The target was a bacterial SCP orthologue domain-containing protein from Actinomycetes.

Target sequence: MARRRISPEDGRAALAAAGPDAPRTTTATAVRYTLEELAERVPGNSVEVRVPPFGVTQCVPGPRHTRGTPPNVVETDAATWLELVTGRSTWAEATAAGKVSASGLRADLTEWLPLFPGS

Starting antibody Fv, with its heavy chain (HC) and light chain (LC) each numbered sequentially: VH: QVQLVQSGAEVKKPGASVKVSCKASGYTFTDDQINWMRQAPGQGLEWMGWIAPANGLTTYADKFQGRVTFTLDTSISTAYMELSRLRSDDTAVYYCAREPFETFSRWFDYWGQGTLVTVSS VL: DVVMTQSPLSLPVTLGQPASISCRSSQSLVASNGNTYLHWYLQKPGQSPQLLIYLASKRASGVPDRFSGSGSGTDFTLKISRVEAEDVGVYYCMQSLTTSYTFGQGTKLEIK

Predicted complex (target, then binder):
Amino acid sequence: MARRRISPEDGRAALAAAGPDAPRTTTATAVRYTLEELAERVPGNSVEVRVPPFGVTQCVPGPRHTRGTPPNVVETDAATWLELVTGRSTWAEATAAGKVSASGLRADLTEWLPLFPGS
Amino acid sequence: QVQLVQSGAEVKKPGASVKVSCKASGYTFTDDQINWMRQAPGQGLEWMGWIAPANGLTTYADKFQGRVTFTLDTSISTAYMELSRLRSDDTAVYYCAREPFETFSRWFDYWGQGTLVTVSS
Amino acid sequence: DVVMTQSPLSLPVTLGQPASISCRSSQSLVASNGNTYLHWYLQKPGQSPQLLIYLASKRASGVPDRFSGSGSGTDFTLKISRVEAEDVGVYYCMQSLTTSYTFGQGTKLEIK
Repeated sequence: MARRRISPEDGRAALAAAGPDAPRTTTATAVRYTLEELAERVPGNSVEVRVPPFGVTQCVPGPRHTRGTPPNVVETDAATWLELVTGRSTWAEATAAGKVSASGLRADLTEWLPLFPGS
Repeated sequence: QVQLVQSGAEVKKPGASVKVSCKASGYTFTDDQINWMRQAPGQGLEWMGWIAPANGLTTYADKFQGRVTFTLDTSISTAYMELSRLRSDDTAVYYCAREPFETFSRWFDYWGQGTLVTVSS
Repeated sequence: DVVMTQSPLSLPVTLGQPASISCRSSQSLVASNGNTYLHWYLQKPGQSPQLLIYLASKRASGVPDRFSGSGSGTDFTLKISRVEAEDVGVYYCMQSLTTSYTFGQGTKLEIK
């Protein structure tokens, strides 16, 4: 709660209004809100999730590093991220299409997506 | 014009702390990340970590975890690096650099001029 | 951490001749999307580093076309087709595939 910057009302409104023709500010709010939600539902520091240019967060319990194990990074663009969090695309589909940059053994968010199905 | 302007050289005693500033101009400060590097005399570059000005998220290299802190003052577009419990082998030039936060970009396109920190008895 | 190994560490070259610098990583730098997170920087004497090549092969703005980068996976090469006096300095490769970025040791290019 203290780390949230976007109210659920504003975040859900932005998510509902997001799309290819949405204003940059609407897309930014939707991305940031959904990243905040992911970090709240799945707290931890073991996976870095990047959605340029709008936001970055850390999530998922577990060690950040272990000796000899690379850190986990997930990166998508905003359109792909919003499709994943709403369930309009799956992790498998986005990865097969080359829309996700993933590195590290635990860089897979399938278990926690979508965040807002049917949105 | 993107510019990163750092604070001036510092001389410190072992055990002290140093805080280096990096003032950004020519772009929207909260759009991109700031990385910190250092370079000991005659040595190569060493990555220290980054801070995301949009939300204050930090990542520190393991070697510096517990001794380095990155902070921001977004009202003046300035990033800070503070290194505590200084040792003589912390003598180096410290650099800030901008990492554009664009899809699949992870390089440093603009660098500050460097700040020499000398740690001596 | 990903270990980046450069060779040679010292590279004396004659003006107008080609130069080649190797960088090897301890693991593949190719992400699941096919991008290769390997970059080259040049630090001229007395200056800050500057970006030269990004994503293995793309020239940064203002970088002359005599500089080219190549490679994929773990083996990378920076080439200078004809060395000029202004090319003197230390060349660094850097990986940014992981959250912990790492540099090679540097290759000092000198005119002789």

Nothing was measured at the bench; all structures and effects on binding were computed predictions.

The first design changed N to K at HC position 55 and T to W at HC position 103, and it was predicted to be strongly deleterious. In the starting Fv, HC N55 in CDR-H2 hydrogen-bonded to the backbone of target V56, while HC T103 in CDR-H3 rested against target D77. The mutant could not be placed reliably on the target, so the added charge, the added bulk or both could have been responsible. The starting Fv remained the current lead.

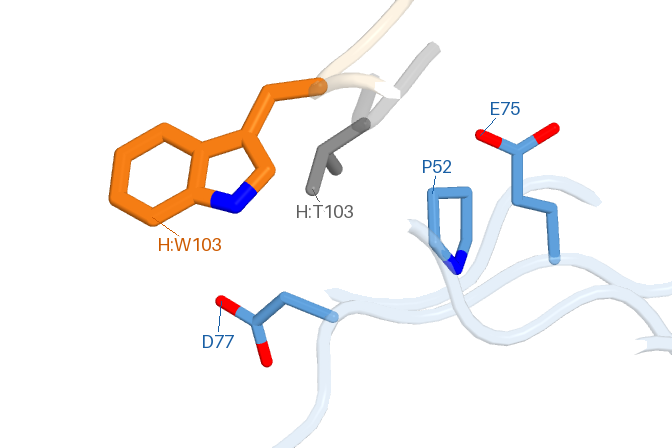
T to W at HC position 103, overlaid on the earlier pose, with the old side chain in gray, the new one in orange and target P52, E75 and D77 in blue. Throughout, dashed lines are the polar contacts of just the one model drawn; the text counts only contacts that most of the models share.

Mutating Q to R at LC position 27, in CDR-L1, was predicted to be neutral. The glutamine only grazed target P70, and the arginine did no more than brush target P70 and G104. At this fringe of the interface the new charge apparently found no partner, and the mutation was not kept.

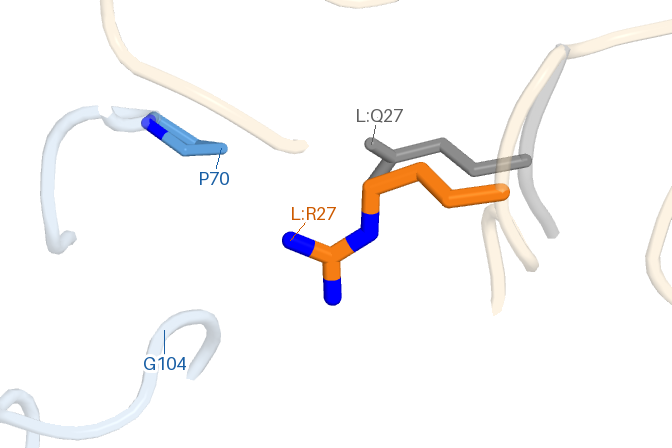
Q to R at LC position 27, beside target P70 and G104.

With T to A at HC position 58 and F to L at HC position 101, the modelled interface deteriorated sharply. HC T58 in CDR-H2 had scarcely reached target Q58, whereas HC F101 in CDR-H3 had lain across target R50, V51, P52, P53, G55 and V56. No dependable complex emerged. Leucine may have been unable to cover the patch occupied by the flat aromatic ring, although the two mutations were not tested apart.

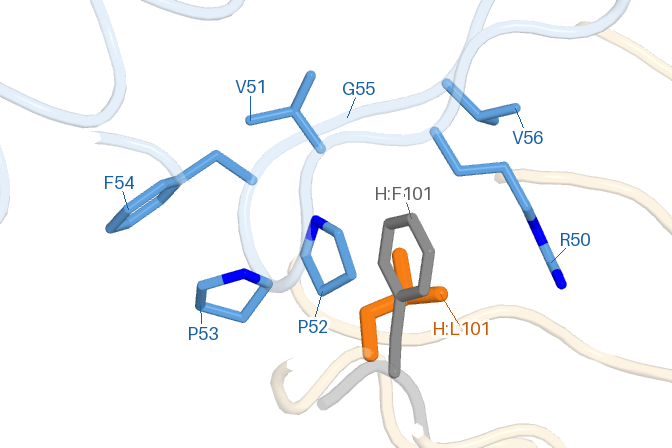
F to L at HC position 101, with target residues R50 through V56.

A single mutation in CDR-H3, F to V at HC position 104, was predicted to be deleterious. The phenylalanine had packed against target E75 and S101, and its backbone had hydrogen-bonded to E75. Valine kept only a glancing contact with that glutamate. Neighboring HC S105 gained hydrogen bonds to target R50 and E75, but these apparently did not repay the lost packing and backbone bond.

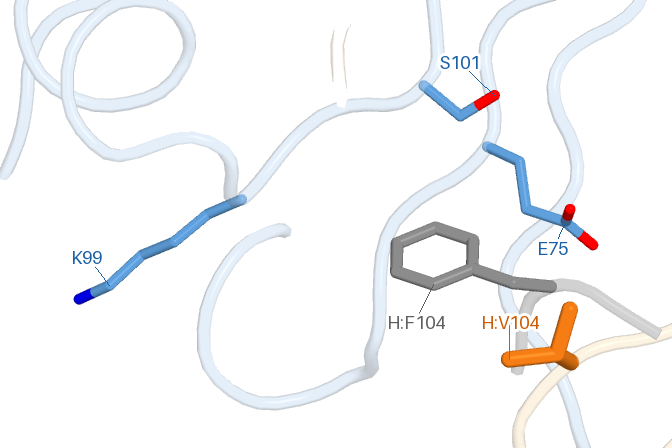
F to V at HC position 104, near target E75, K99 and S101.

The next design combined A to L at HC position 52 with L to F at HC position 57, both in CDR-H2, and the modelled interface improved. Where alanine had hardly reached target V56, HC L52 packed against target G55 and V56. HC F57 covered the same stretch as its predecessor, target V56, T57 and Q58, and HC Q33 gained a hydrogen bond to target R50. Larger hydrophobic side chains plausibly fitted this strand more closely, though neither could be credited alone. This design became the current lead.

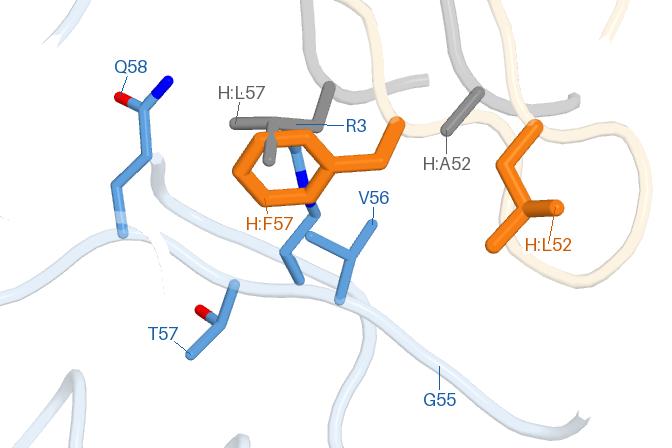
A to L at HC position 52 and L to F at HC position 57, with target R3 and G55 through Q58.

Changing R to Y at HC position 106, in CDR-H3, was predicted to be highly deleterious. In the current lead, the arginine formed a salt bridge with target E75 and a hydrogen bond with target S101, despite lying near the like charge of target R50. The tyrosine variant had no convincing binding mode. Pairing with E75 therefore seemed to be worth more than relief from the nearby repulsion.

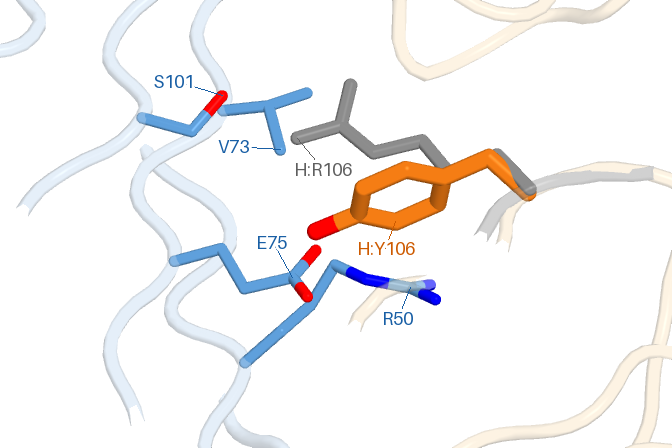
R to Y at HC position 106, superimposed on the earlier pose, with target R50, V73, E75 and S101.

The modelled interface also deteriorated severely after mutation of Q to D at HC position 33, in CDR-H1. The glutamine had hydrogen-bonded to target R50. An aspartate might seem a natural partner for arginine, yet no reliable complex was obtained. Its shorter side chain may have fallen out of reach, or its charge may have been unwelcome where HC E99 already paired with the same arginine.

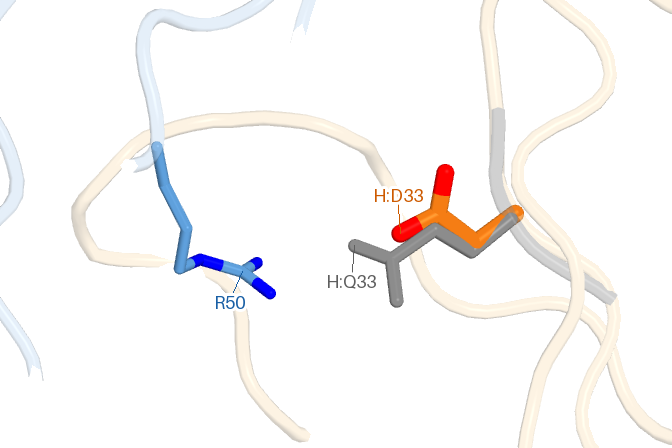
Q to D at HC position 33, overlaid on the earlier pose beside target R50.

A design carrying F to E at HC position 101 and L to T at LC position 97 was predicted to be strongly deleterious. HC F101 had covered target R50 through P53 and G55, while LC L97 in CDR-L3 had packed against target S103 and bonded to it through its own backbone. The mutant's placement was uncertain. A carboxylate against a proline-rich patch was probably costly, but the smaller LC side chain could also have contributed.

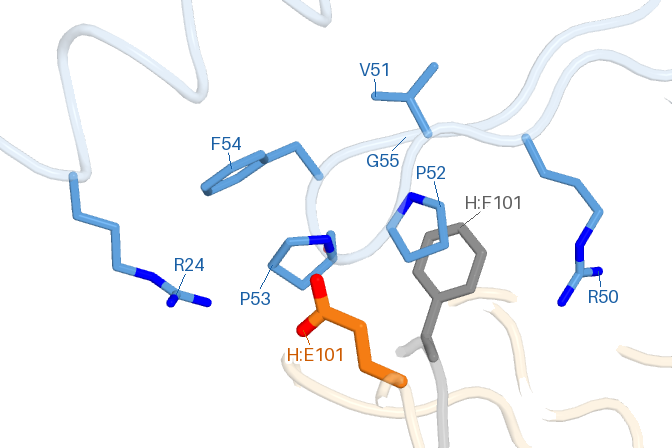
F to E at HC position 101, laid onto the earlier pose, with target R24 and R50 through G55.

When E to N at HC position 102 was paired with L to K at LC position 97, the modelled interface deteriorated greatly. HC E102 in CDR-H3 had only skimmed target P52 and E75, so LC L97, seated against target S103, had more direct contact to lose. No trustworthy pose was available to check this. Both designs that replaced the leucine had fared badly, but each carried a second mutation.

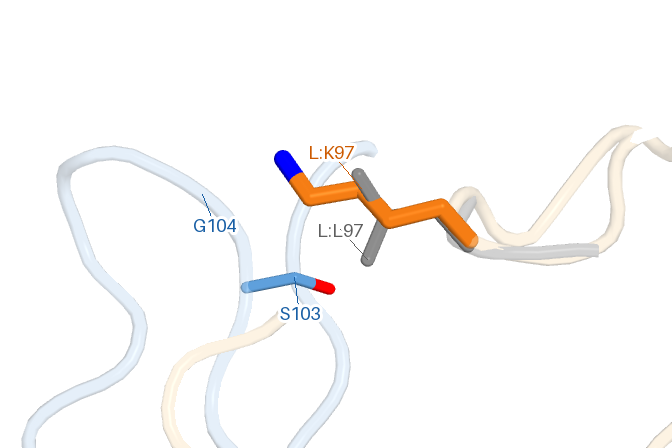
L to K at LC position 97, superimposed on the earlier pose near target S103 and G104.

Two CDR-H3 mutations, E to R at HC position 99 and T to I at HC position 103, were together predicted to be severely deleterious. HC E99 had formed a salt bridge with target R50, and HC T103 had leaned on target D77. The variant found no well-defined position on the target. Turning an attraction to R50 into a repulsion was the likeliest cause, although the isoleucine's share remained unknown.

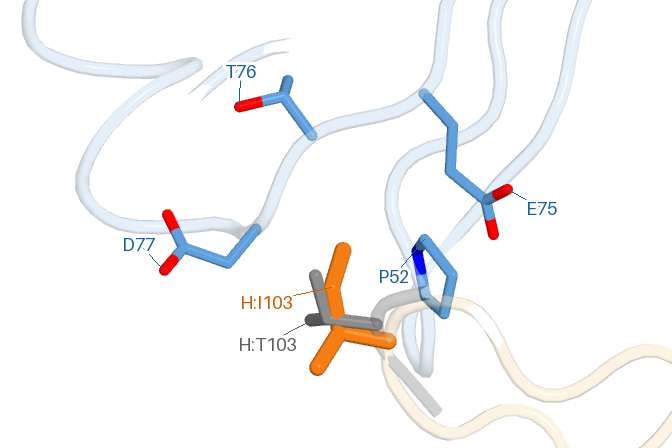
T to I at HC position 103, with target P52, E75, T76 and D77.

The modelled interface deteriorated with D to A at HC position 31 and F to E at HC position 57. HC D31 in CDR-H1 had made a salt bridge with target R24, whereas alanine merely brushed target P53. HC E57 still packed against target V56 but gave up T57 and Q58. New hydrogen bonds from HC T59 to target E48 and Q58 seemingly could not offset these combined losses.

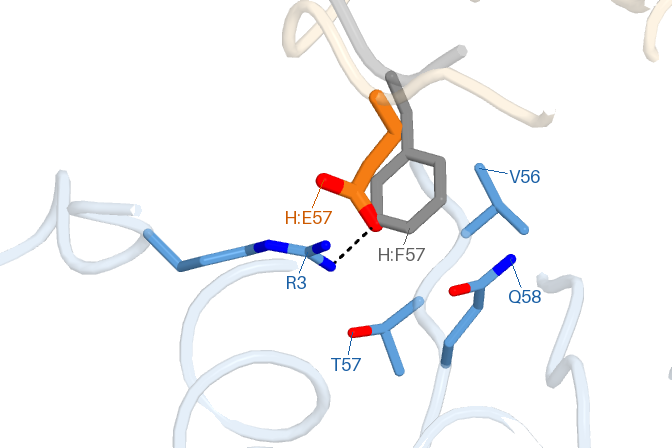
F to E at HC position 57, beside target R3, V56, T57 and Q58.

In CDR-L1, Y to H at LC position 37 was predicted to be neutral. The tyrosine's hydrogen bond to target S101 gave way to a faint contact. HC R106 also lost its bond to that serine, and packing was lost between HC F104 and target V100 and between LC S32 and target A102. HC T59 gained a hydrogen bond to target E48, but the contacts did not readily explain why the losses cost so little. The current lead was retained.

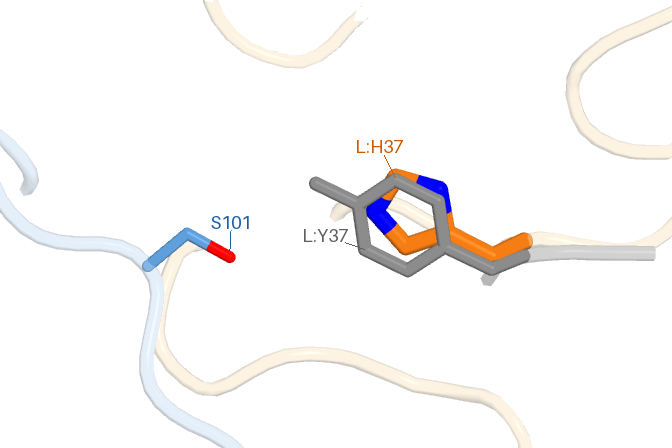
Y to H at LC position 37, next to target S101.

Mutation of N to E at HC position 55 was predicted to be beneficial. The asparagine's hydrogen bond to the backbone of target V56 was replaced by a salt bridge with target R32 and a bond from the glutamate's backbone to target R5. The gain came even though HC L52 lost its packing on target G55 and V56, and HC F101 lost that on target V51. These basic surroundings appeared to favor an acid, which would also fit the earlier result for the design with lysine here. The mutation was carried into the current lead.

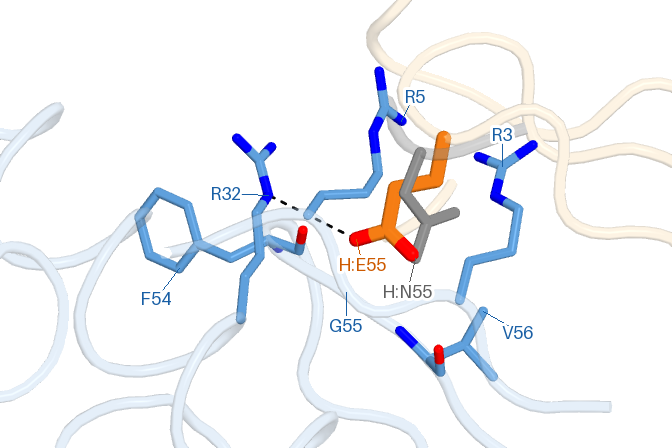
N to E at HC position 55, among target R3, R5, R32 and F54 through V56.

Introducing F to W at HC position 101 together with S to M at LC position 100 made the modelled interface deteriorate. The tryptophan kept the packing on target R50, P52 and P53, exchanged G55 for V56 and hydrogen-bonded to the backbone of P53. In CDR-L3, however, LC S100 had rested against target T69, and methionine made no lasting contact. HC F57 also slipped off target T57. Either mutation could have accounted for the decline.

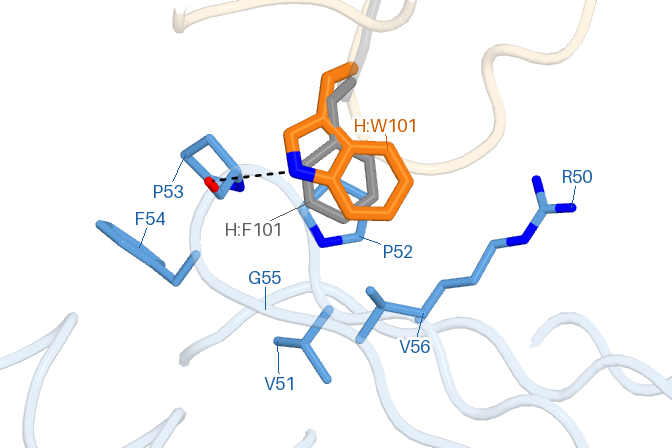
F to W at HC position 101, with target R50 through V56.

A design with T to P at HC position 103 and W to Y at HC position 107 was predicted to be neutral. Proline preserved the threonine's contact with target D77 and added target P52, while neither aromatic residue at HC position 107 engaged the target steadily. HC F104 gained packing on target T76, but HC R106 lost its hydrogen bond to target S101. Gains and losses may have cancelled, and this design was not adopted.

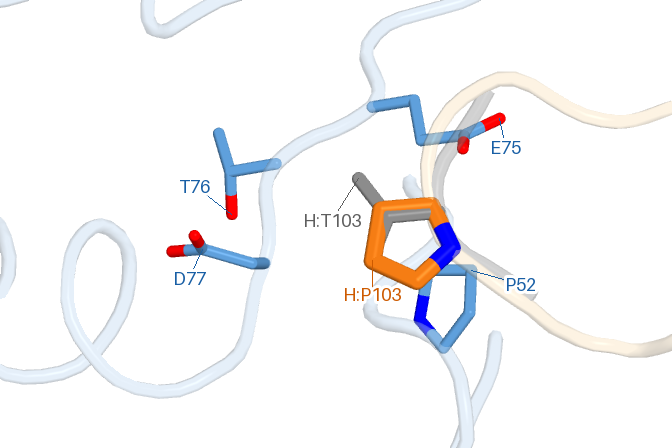
T to P at HC position 103, near target P52, E75, T76 and D77.

When T to P at HC position 103 was combined with T to S at LC position 99, the modelled interface improved. Proline again packed against target P52 and D77, and HC F104 again reached target T76. In CDR-L3, LC S99 relinquished the threonine's packing on target E48 and V73, kept its contact with target P70 and its bond to that residue's backbone, and added a hydrogen bond to target T69. The smaller side chain may have suited this loop better. However, the preceding design also differed at HC position 107, so the serine's effect was not isolated. Both mutations entered the current lead.

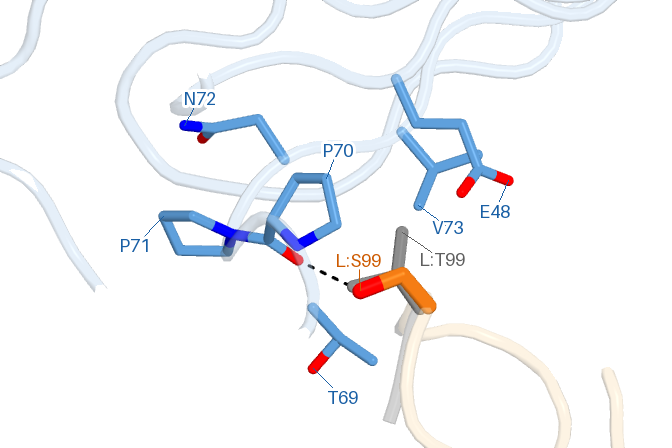
T to S at LC position 99, with target E48 and T69 through V73.

The combination of F to W at HC position 57 and F to K at HC position 104 was predicted to be deleterious. HC W57 stayed on target V56 and T57 while trading M1 for Q58. HC K104 retained the backbone hydrogen bond to target E75 but lost the ring's packing on target E75, T76 and S101. Although LC S99 gained contact with target E48, HC W47 and T59 came away from target T69, and HC P103 from target D77. Alongside the earlier valine result, this suggested a need for the ring at HC position 104, without clearing the tryptophan. The current lead stood.

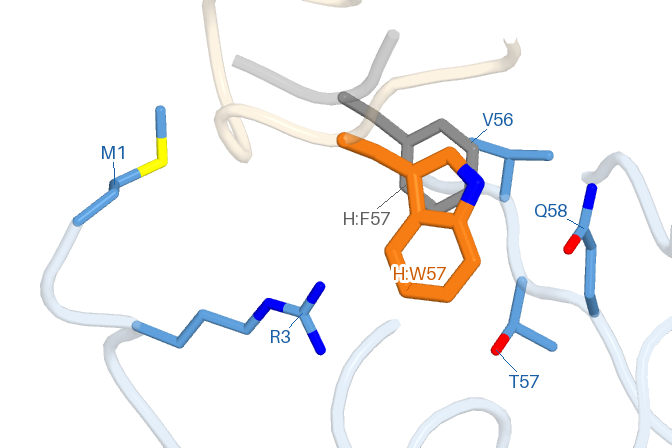
F to W at HC position 57, beside target M1, R3, V56, T57 and Q58.

The best design overall thus carried A to L at position 52, N to E at position 55, L to F at position 57 and T to P at position 103 of the HC, with T to S at position 99 of the LC. Its interface was modelled with confidence and was greatly improved over that of the starting Fv.

Final sequence: VH: QVQLVQSGAEVKKPGASVKVSCKASGYTFTDDQINWMRQAPGQGLEWMGWILPAEGFTTYADKFQGRVTFTLDTSISTAYMELSRLRSDDTAVYYCAREPFEPFSRWFDYWGQGTLVTVSS VL: DVVMTQSPLSLPVTLGQPASISCRSSQSLVASNGNTYLHWYLQKPGQSPQLLIYLASKRASGVPDRFSGSGSGTDFTLKISRVEAEDVGVYYCMQSLTSSYTFGQGTKLEIK

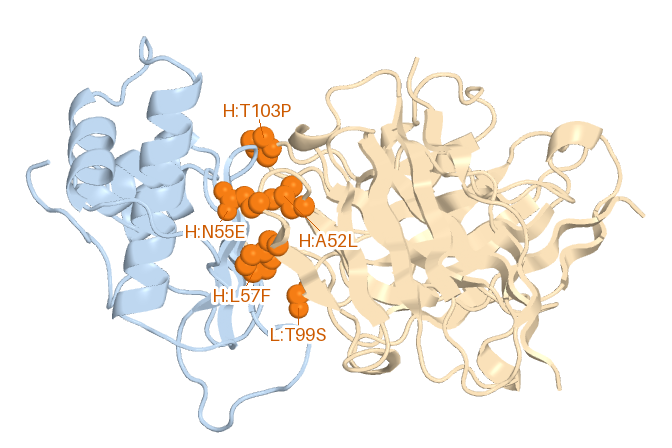
The final complex, with the target in pale blue, the binder in pale orange and the side chains that differ from the start as orange spheres.

Taken together, the predictions favored a binder that met the target's charges at specific places. That meant acids at HC positions 31, 55 and 99, facing target R24, R32 and R50 respectively, and arginine at HC position 106, facing target E75. At HC position 33, a neutral glutamine was preferred to aspartate beside target R50.

They also favored phenylalanine at HC position 101 over target P52 and P53, at HC position 104 against target E75 and S101, and at HC position 57 along target V56 and T57, with proline accommodated at HC position 103. On the LC, the favored arrangement placed leucine at position 97 against target S103 and small polar serines at positions 99 and 100 by the target loop containing T69, while positions 27 and 37 tolerated the mutations tried.

The clearest changes to avoid, by prediction, were shrinking HC F104, replacing HC R106 with tyrosine and putting aspartate at HC position 33. Paired mutations argued more tentatively against positive charge at HC positions 55 and 99, against charged residues or tryptophan in place of the interface phenylalanines, and against replacing LC L97. New hydrogen bonds were no guarantee of a better modelled interface when aromatic packing was lost with them.